The starting design is a 70-residue helical minibinder, and its target is a DUF1579 domain-containing protein from Gemmatimonadota.

Target: MPLRTAITLLAVSATALSAQAPDPAALMRRSREALAPIQRIVGQWEGDARAWEGPGEPIAVRQHEDVVFGAAGTVIQIRGTGRNPQSRAIVFEAAATIWFDPQANRVRMRTHRDGNSVEPEIEIRPDTIVWGFPVPGGRVRYVIALTDSTWHEVGHYERSGARPIQTIEMHLRRTAPPR

Starting design: MKKELKEILEKAREALRNNDDDKLEKAFEAFEELLEESEDDDLDDEDEYYIIGFIERDFYRIMKFYEEKE

Co-folded model of the target and the binder:
């Protein structure tokens, strides 16, 4: 094969590689499009939650969620606080990010609480987030359902061959529009 | 079942406090074996809520343990 033919093939390959080079605007558009199905989560929310931390009555929590777009709309940032409804003392605080990973071609989530940082599993559907993680004996699974004014979330402990057990339920209402 | 379950989960909580991953893994293996040996109806409601109470109190540390095994 002559050297000129080899050089021509390399030039065509270099042109093809240059045409496939990452385009920052296209990557940003892909990220925004991947998050668009759940964009209603952005805004401020407040309402009542219940958590089952043992036998007996569930623990009541007053929940607040502050959700914004960050990084030019390519990341959803979540800040949550739970308060005792009577004393108003903060009983937990957590933060999370949700983003699109172009290499894995999927949405991912990272959560932070009490100095720990972990990545649960996440699946996006229109106005719905399904997220969760493995635990001893099974998994916990949370489903968030959104409307323009409501955030309903239910969590379950799931074991193969057993009935699911509800771990949490929250009913939040929007208190401020998306930013 | 309740006594055995509580003993296993107490060992798991001790391992979490001490950051002892080897003991934590052993406790979780014993817990999973207990559940595999149990039929669906062997755990009553109190047992199941004891399990989810353990999970909810140490949620992020449990999630981190399983993340690191992957």
């Amino acid at each position: 094969m002559p050297l000129r033919t080899a050089i021509t093939l390399l030039a065509v390959s270099a042109t093809a590689l240059s045409a496939q080079a990452p385009d920052p605007a296209a990557l940003m558009r892909r990220s925004r499009e991947a998050l668009a199905p759940i964009q209603r989560i952005v805004g401020q929310w407040e309402g009542d939650a219940r958590a089952w931390e043992g036998p007996g009555e569930p623990i009541a929590v007053r929940q607040h969620e502050d959700v914004v777009f960050g990084a030019a709309g390519t990341v959803i940032q979540i800040r949550g606080t739970g308060r005792n409804p009577q004393s108003r003392a903060i009983v937990f605080e957590a933060a999370a990010t949700i983003w699109f990973d172009p290499q894995a071609n999927r949405v991912r989530m990272r959560t932070h609480r009490d100095g720990n940082s972990v990545e649960p599993e996440i699946e996006i559907r229109p106005d719905t987030i399904v997220w969760g993680f493995p635990v001893p004996g099974g998994r916990v699974r949370y489903v968030i359902a959104l409307t323009d004014s409501t955030w309903h979330e239910v969590g379950h402990y799931e074991r193969s061959g057993a009935r699911p057990i509800q771990t949490i339920e929250m009913h939040l209402r929007r208190t401020a529009p998306p930013r | 079942m309740k006594k055995e379950l509580k003993e296993i989960l107490e060992k798991a909580r001790e391992a979490l406090r001490n950051n002892d991953d080897d003991k934590l893994e052993k406790a979780f293996e014993a817990f999973e074996e207990l559940l595999e040996e149990s039929e669906d109806d062997d755990l009553d409601d109190e047992d199941e809520y004891y399990i989810i109470g353990f999970i909810e109190r140490d949620f992020y540390r449990i999630m981190k343990f399983y993340e690191e095994k992957e």

The binder lays its third helix across the target's strands and neighbouring loops. One end of that helix sits near the target's Trp52, Tyr157 and Ile165, the other near its Val118 and Phe133. The binder's second helix reaches the target's Pro136 and Arg159. All structures and changes in binding here come from computation, not experiment. Each candidate carries one swap in the binder and is compared with the parent sequence, the best design up to that point.

What does I62N do to the third helix, where Ile62 rests against the target's Val135?

Prediction: The modelled interaction gets weaker. The candidate has no reliable pose, so its contacts can't be read, but a polar amide is probably a poor partner for valine.

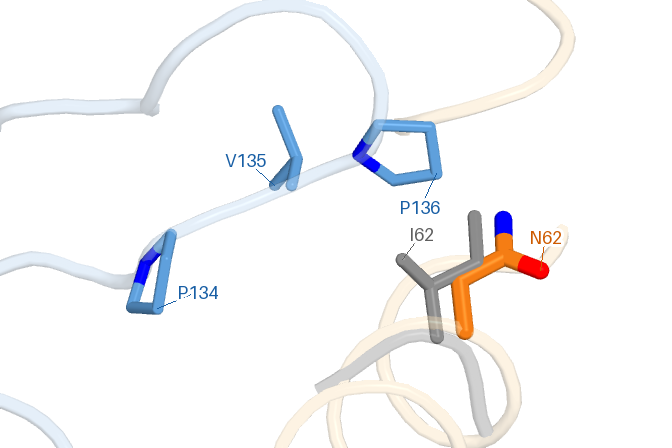
I62N beside the target's Pro134, Val135 and Pro136, with the old side chain in gray, the new one in orange and target residues in blue. Here and below, any dashes link polar atoms that lie close in one sampled model; the discussion ignores those that don't recur across predictions.

In the second helix, Phe28 leans on the target's Pro136. What happens with F28Q?

Prediction: This swap is predicted to be very harmful, and the binder's placement becomes uncertain. Aromatic rings pack well against proline, and glutamine likely can't supply that broad nonpolar face.

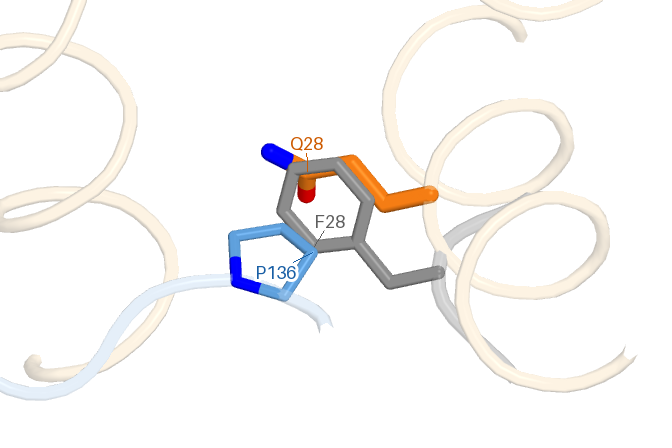
F28Q and the target's Pro136.

The binder's Phe31 touches the same proline. How does F31L fare?

Prediction: The modelled interaction strengthens, and F31L enters the parent sequence. Leu31 still meets Pro136. The binder's Glu32 now reaches that proline too, and its Tyr50 meets the target's Pro55. Meanwhile, binder Glu48 loses its salt bridge to target Arg163, and binder Ile52 leaves target Trp52. A smaller hydrophobic side chain may let the helices settle more comfortably.

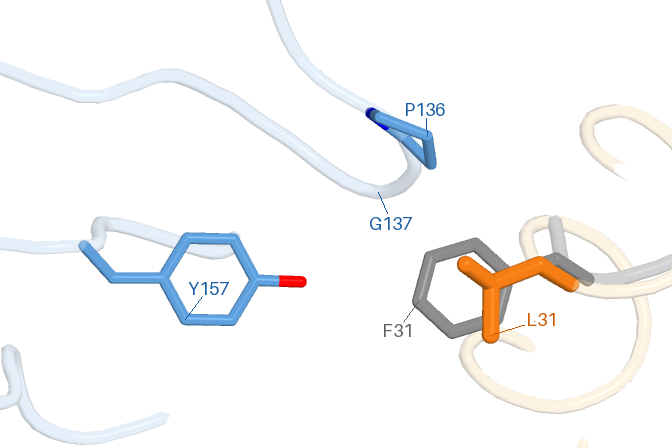
F31L with the target's Pro136, Gly137 and Tyr157.

What about I52V, in the third helix, where Ile52 lies against the target's Tyr157, Ile165 and Thr167?

Prediction: The swap is predicted to be helpful and is carried forward. Val52 keeps those partners and recovers the target's Trp52. Valine is isoleucine shortened by one carbon, so this patch seems to prefer a compact nonpolar group.

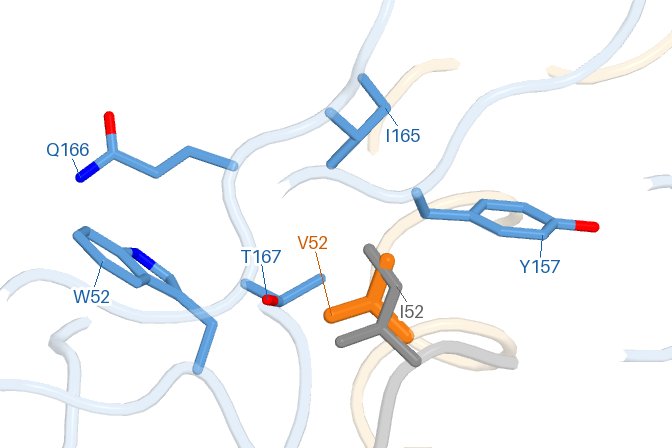
I52V among the target's Trp52, Tyr157, Ile165, Gln166 and Thr167.

Next door, the binder's Ile51 sits on the target's Tyr157. What comes of I51M?

Prediction: Predicted binding weakens, so Ile51 stays. Met51 still touches Tyr157, and the binder's Leu35 and Glu67 add contacts with the target's Gly137 and Val118, respectively. The contacts don't explain the loss, though methionine's flexible chain may cost more to hold in place.

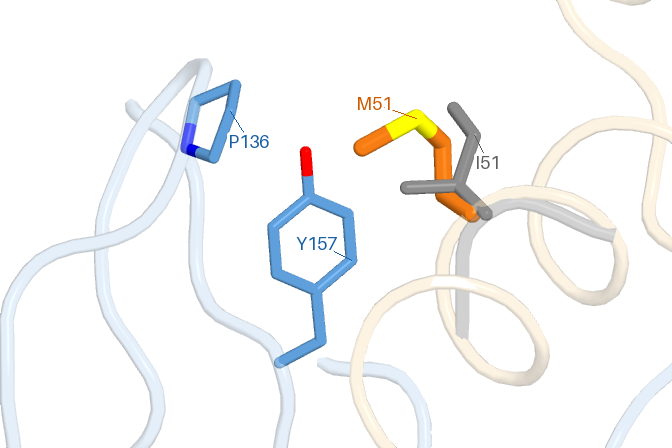
I51M near the target's Pro136 and Tyr157.

Asp40, in the second helix, has no lasting contact with the target. Does D40E matter?

Prediction: It is predicted to be harmless but no improvement, and the parent sequence stands. Glu40 keeps the same charge and likewise finds no stable partner on the target.

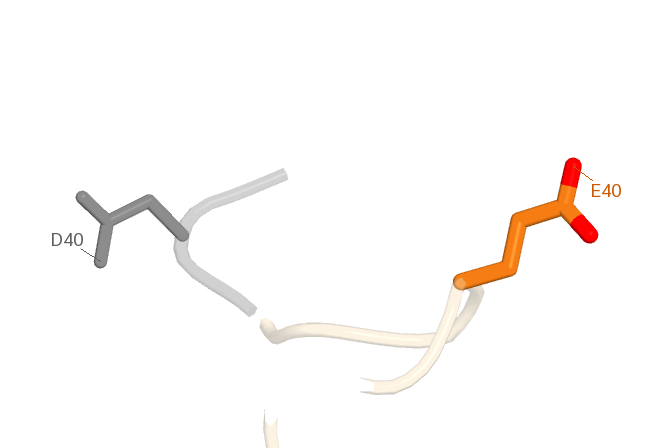
D40E, with the old binder laid onto the new pose and no target residue near enough to draw.

Midway along the third helix, Glu56 only grazes the target's Trp52, Tyr142, Thr167 and Ile168. What does E56N bring?

Prediction: The modelled interaction gets stronger, and E56N joins F31L and I52V in the parent sequence. Asn56 hydrogen-bonds to the backbone of the target's Trp52 and Thr167, while the binder's Phe59 gains the target's Phe92. A short, neutral amide can both donate and accept hydrogen bonds, which likely suits these backbone groups better than a longer carboxylate does.

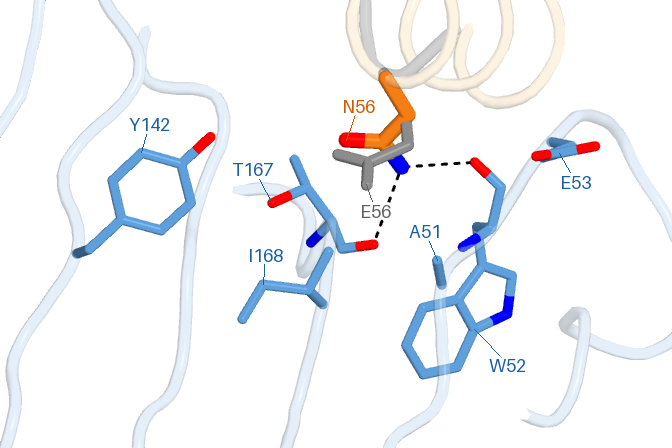
E56N with the target's Ala51, Trp52, Glu53, Tyr142, Thr167 and Ile168.

How does E46D play out near the start of the third helix, where Glu46 touches the target's Pro55?

Prediction: The modelled interaction is essentially unchanged, and Glu46 remains. Asp46 reaches the same proline, suggesting that either acid is long enough.

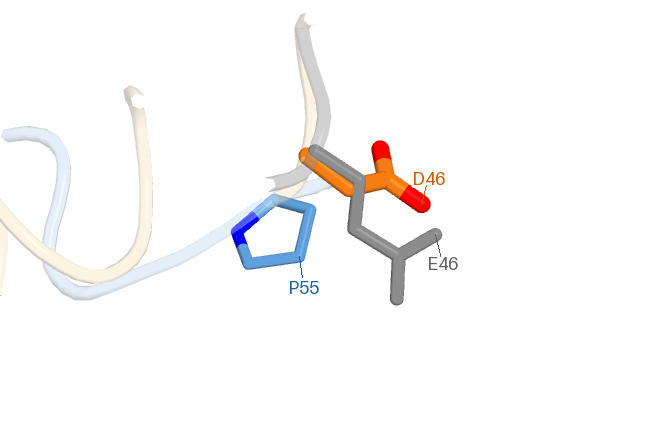
E46D beside the target's Pro55.

The binder's Tyr60 hydrogen-bonds to the target's Thr111 and lies across that residue, His112, Arg113 and Val118. What is the effect of Y60M?

Prediction: Predicted binding holds about level, and the swap isn't adopted. Met60 gives up the hydrogen bond but covers the same residues plus the target's Asn116. The binder's Phe59 trades target Phe92 for Arg113. Covering this surface may matter more than tyrosine's hydroxyl does.

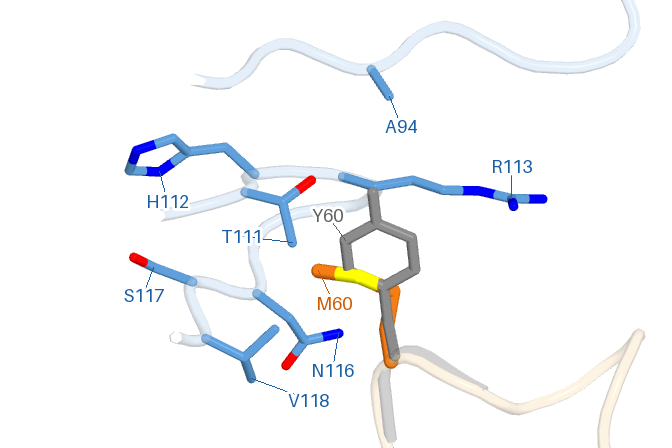
Y60M with the target's Ala94, Thr111, His112, Arg113, Asn116, Ser117 and Val118.

Back in the second helix, Glu32 rests on the target's Pro136. What follows from E32D?

Prediction: This candidate is predicted to bind about as well as the parent sequence, which stays as it is. Asp32 exchanges the proline contact for a hydrogen bond to the backbone of the target's Gly137, and binder Phe59 slips off target Phe92. The gain and losses may simply cancel.

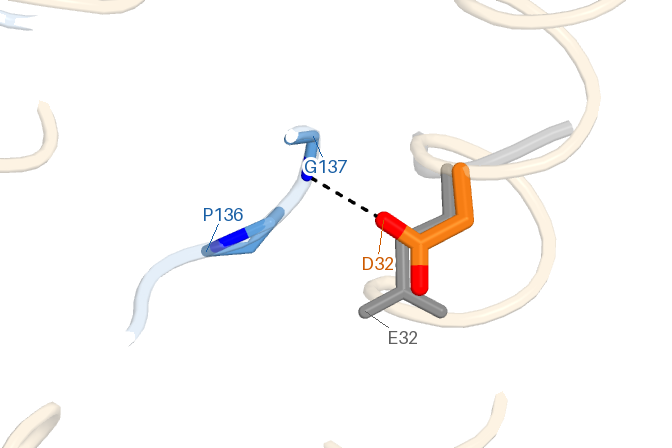
E32D next to the target's Pro136 and Gly137.

What does I62E do to the contact between the binder's Ile62 and the target's Val135?

Prediction: The modelled interaction gets much weaker. Glu62 finds no steady partner, and nearby contacts shift: binder Phe59 moves from target Phe92 to Val135, and binder Tyr60 stops packing against target Thr111. Together with I62N, this suggests that the position needs a hydrophobic side chain, with a negative charge especially costly.

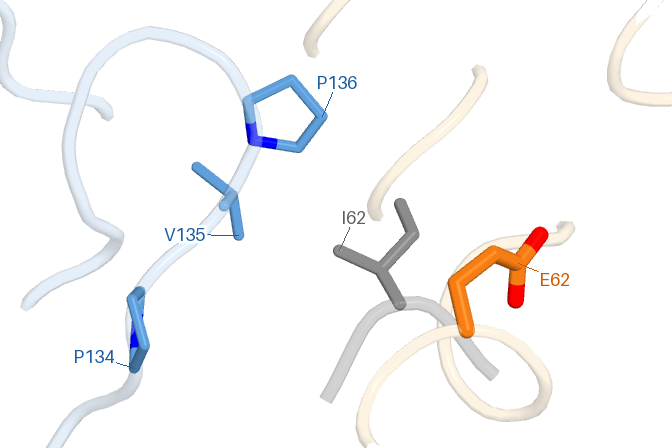
I62E beside the target's Pro134, Val135 and Pro136.

Toward the end of the third helix, Lys64 lies against the target's Val118. Where does K64H lead?

Prediction: The swap is predicted to be harmful. His64 only brushes Val118, and binder Phe59 loses target Phe92. Lysine's long hydrocarbon stem probably reaches the valine in a way that a shorter ring can't.

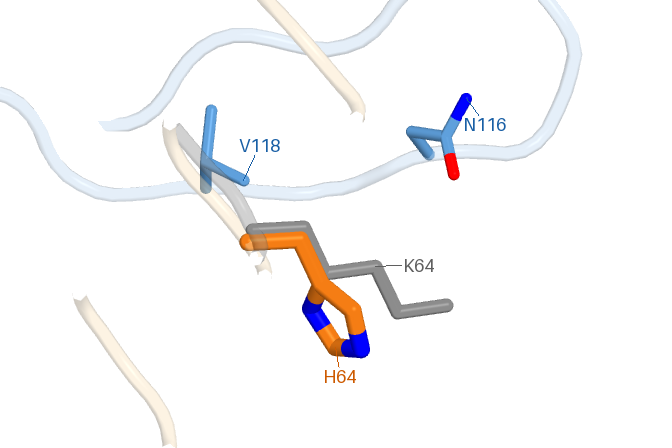
K64H with the target's Asn116 and Val118.

With Asn56 now in the binder and Ile51 still on the target's Tyr157, how does I51M fare?

Prediction: Once again the modelled interaction weakens. Met51 retains Tyr157 and binder Glu48 regains its salt bridge to target Arg163, so the contacts offer no clear cause. The same result in both backgrounds hints that isoleucine's branched shape fits better.

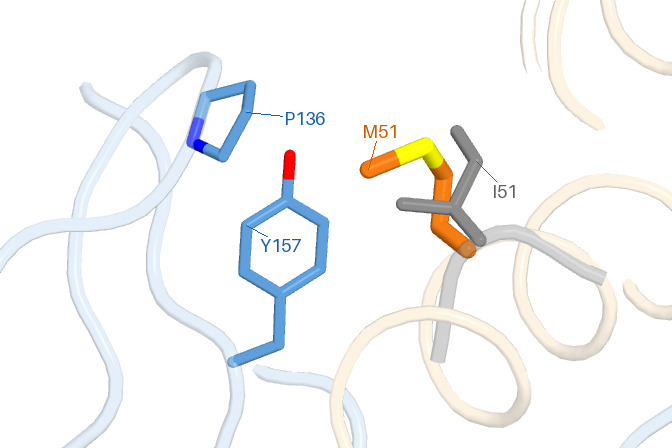
I51M with the target's Pro136 and Tyr157.

The binder's Val52 nestles among the target's Trp52, Tyr157, Ile165 and Thr167. What happens with V52K?

Prediction: Predicted binding falls sharply. Lys52 contacts the target's Gln166 and hydrogen-bonds to its backbone, but leaves Tyr157. The binder's Glu48 also loses its salt bridge to target Arg159, and its Glu46 comes off target Pro55. A long, charged chain in this largely nonpolar patch likely disturbs its neighbours.

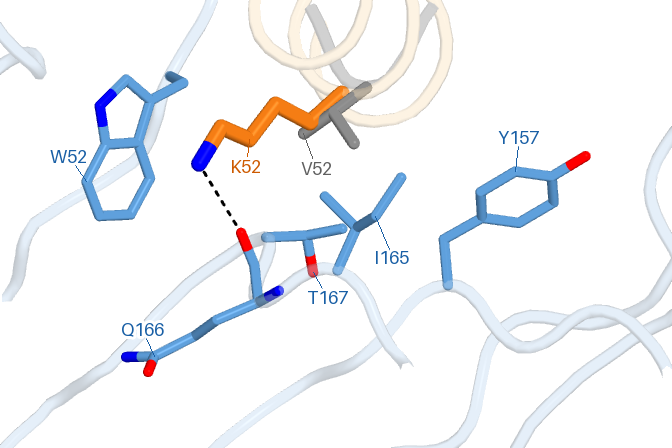
V52K among the target's Trp52, Tyr157, Ile165, Gln166 and Thr167.

Gly53, in the third helix, makes only glancing contact with the target's Trp52, Glu53 and Gly54. What does G53I do?

Prediction: It is predicted to be very harmful, and no trustworthy pose emerges. The helix may pass so close to the target here that a bulky, branched side chain has no room.

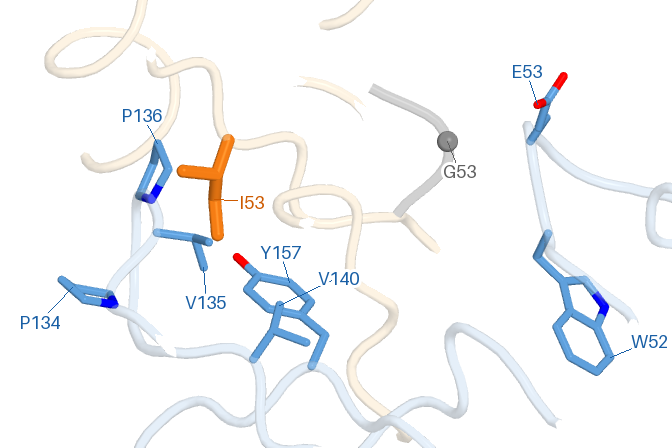
G53I, with the variant laid onto the earlier design's pose, and the target's Trp52, Glu53, Pro134, Val135, Pro136, Val140 and Tyr157.

How does V52S affect the binder's hold on the target's Trp52, Tyr157, Ile165 and Thr167, all touched by Val52?

Prediction: The modelled interaction gets weaker. Ser52 keeps only Tyr157 and Ile165, and the binder's Tyr49 loses the target's Trp52 and Gly54. Small size alone seems insufficient, since serine lacks valine's nonpolar surface.

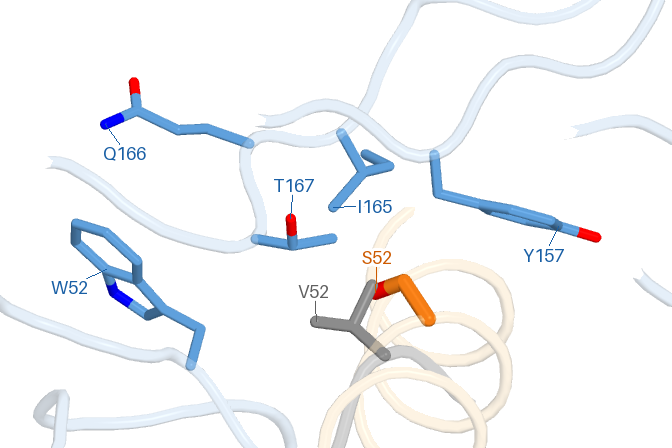
V52S among the target's Trp52, Tyr157, Ile165, Gln166 and Thr167.

The binder's Glu48 forms a salt bridge with the target's Arg159 and touches its Ile165. What comes of E48W?

Prediction: The swap is predicted to be harmless, with no clear gain, and Glu48 stays. Trp48 lies against the target's Tyr157, Arg159 and Ile165. Binder Tyr49 gains a hydrogen bond to the backbone of target Gln166, while binder Val52 loses target Trp52. The large ring's packing may roughly repay the lost salt bridge.

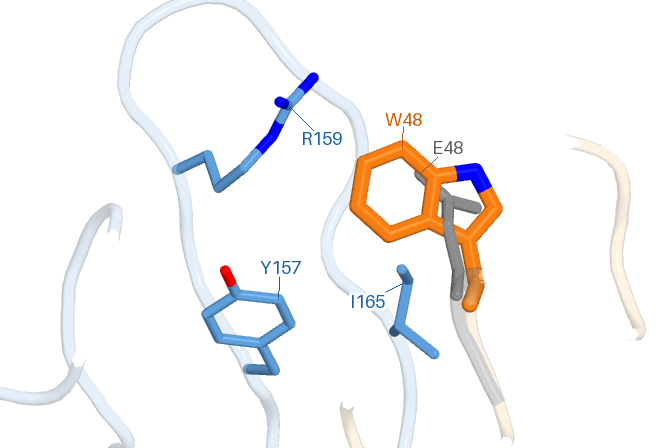
E48W with the target's Tyr157, Arg159 and Ile165.

And what does V52Q do in the patch where the binder's Val52 meets the target's Trp52, Tyr157, Ile165 and Thr167?

Prediction: The modelled interaction becomes far weaker. Gln52 hydrogen-bonds to the backbone of the target's Gln166 but loses Tyr157 and Thr167. As with lysine, binder Glu48 parts from target Arg159 and binder Glu46 from target Pro55. Glutamine is neutral, so length and polarity appear sufficient to spoil the fit.

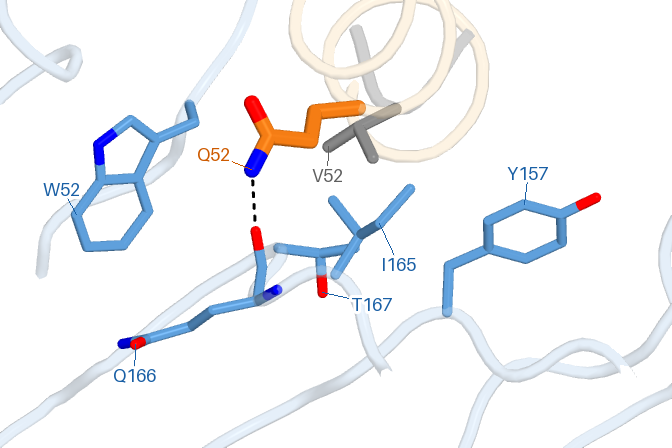
V52Q among the target's Trp52, Tyr157, Ile165, Gln166 and Thr167.

The best design overall is F31L/I52V/E56N. It is predicted to bind far better than the starting design, and its interface is modelled with confidence.

Final design: MKKELKEILEKAREALRNNDDDKLEKAFEALEELLEESEDDDLDDEDEYYIVGFINRDFYRIMKFYEEKE

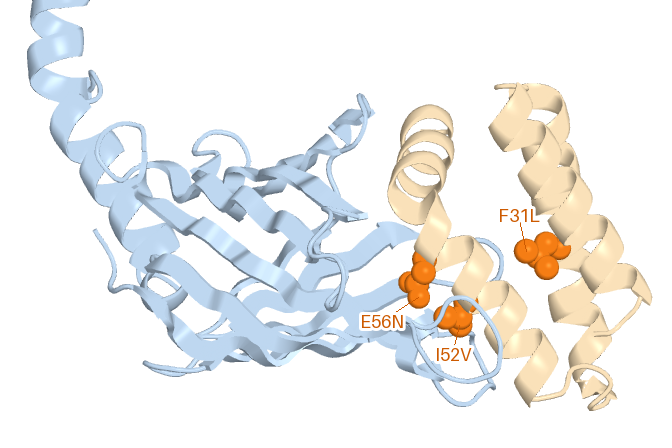
The whole final complex, with the target in pale blue, the binder in pale orange and the side chains that differ from the start as orange spheres.

The predictions favor a binder whose third helix fits closely against the target's nonpolar patches. Binder position 52 does best with compact, hydrophobic valine, and position 56 with an asparagine that reaches the backbone of the target's Trp52 and Thr167. Isoleucine is favored at 51 against target Tyr157 and at 62 against target Val135, along with glycine at 53 and lysine's long stem at 64 against target Val118. In the second helix, the preferred partners for target Pro136 are phenylalanine at 28 and leucine at 31.

The binder's Tyr49, Ile55, Phe59, Met63 and Tyr66 add further packing, and its Arg57 and Glu67 form salt bridges with the target's Glu53 and Arg110, respectively, though none of these was varied. There is some freedom elsewhere in the binder: either acid serves at 32, 40 and 46, tryptophan is tolerated at 48, and methionine at 60. The predictions argue against methionine at 51, histidine at 64, bulk at 53, and polar or charged side chains at 28, 52 and 62, even where one offers a new hydrogen bond.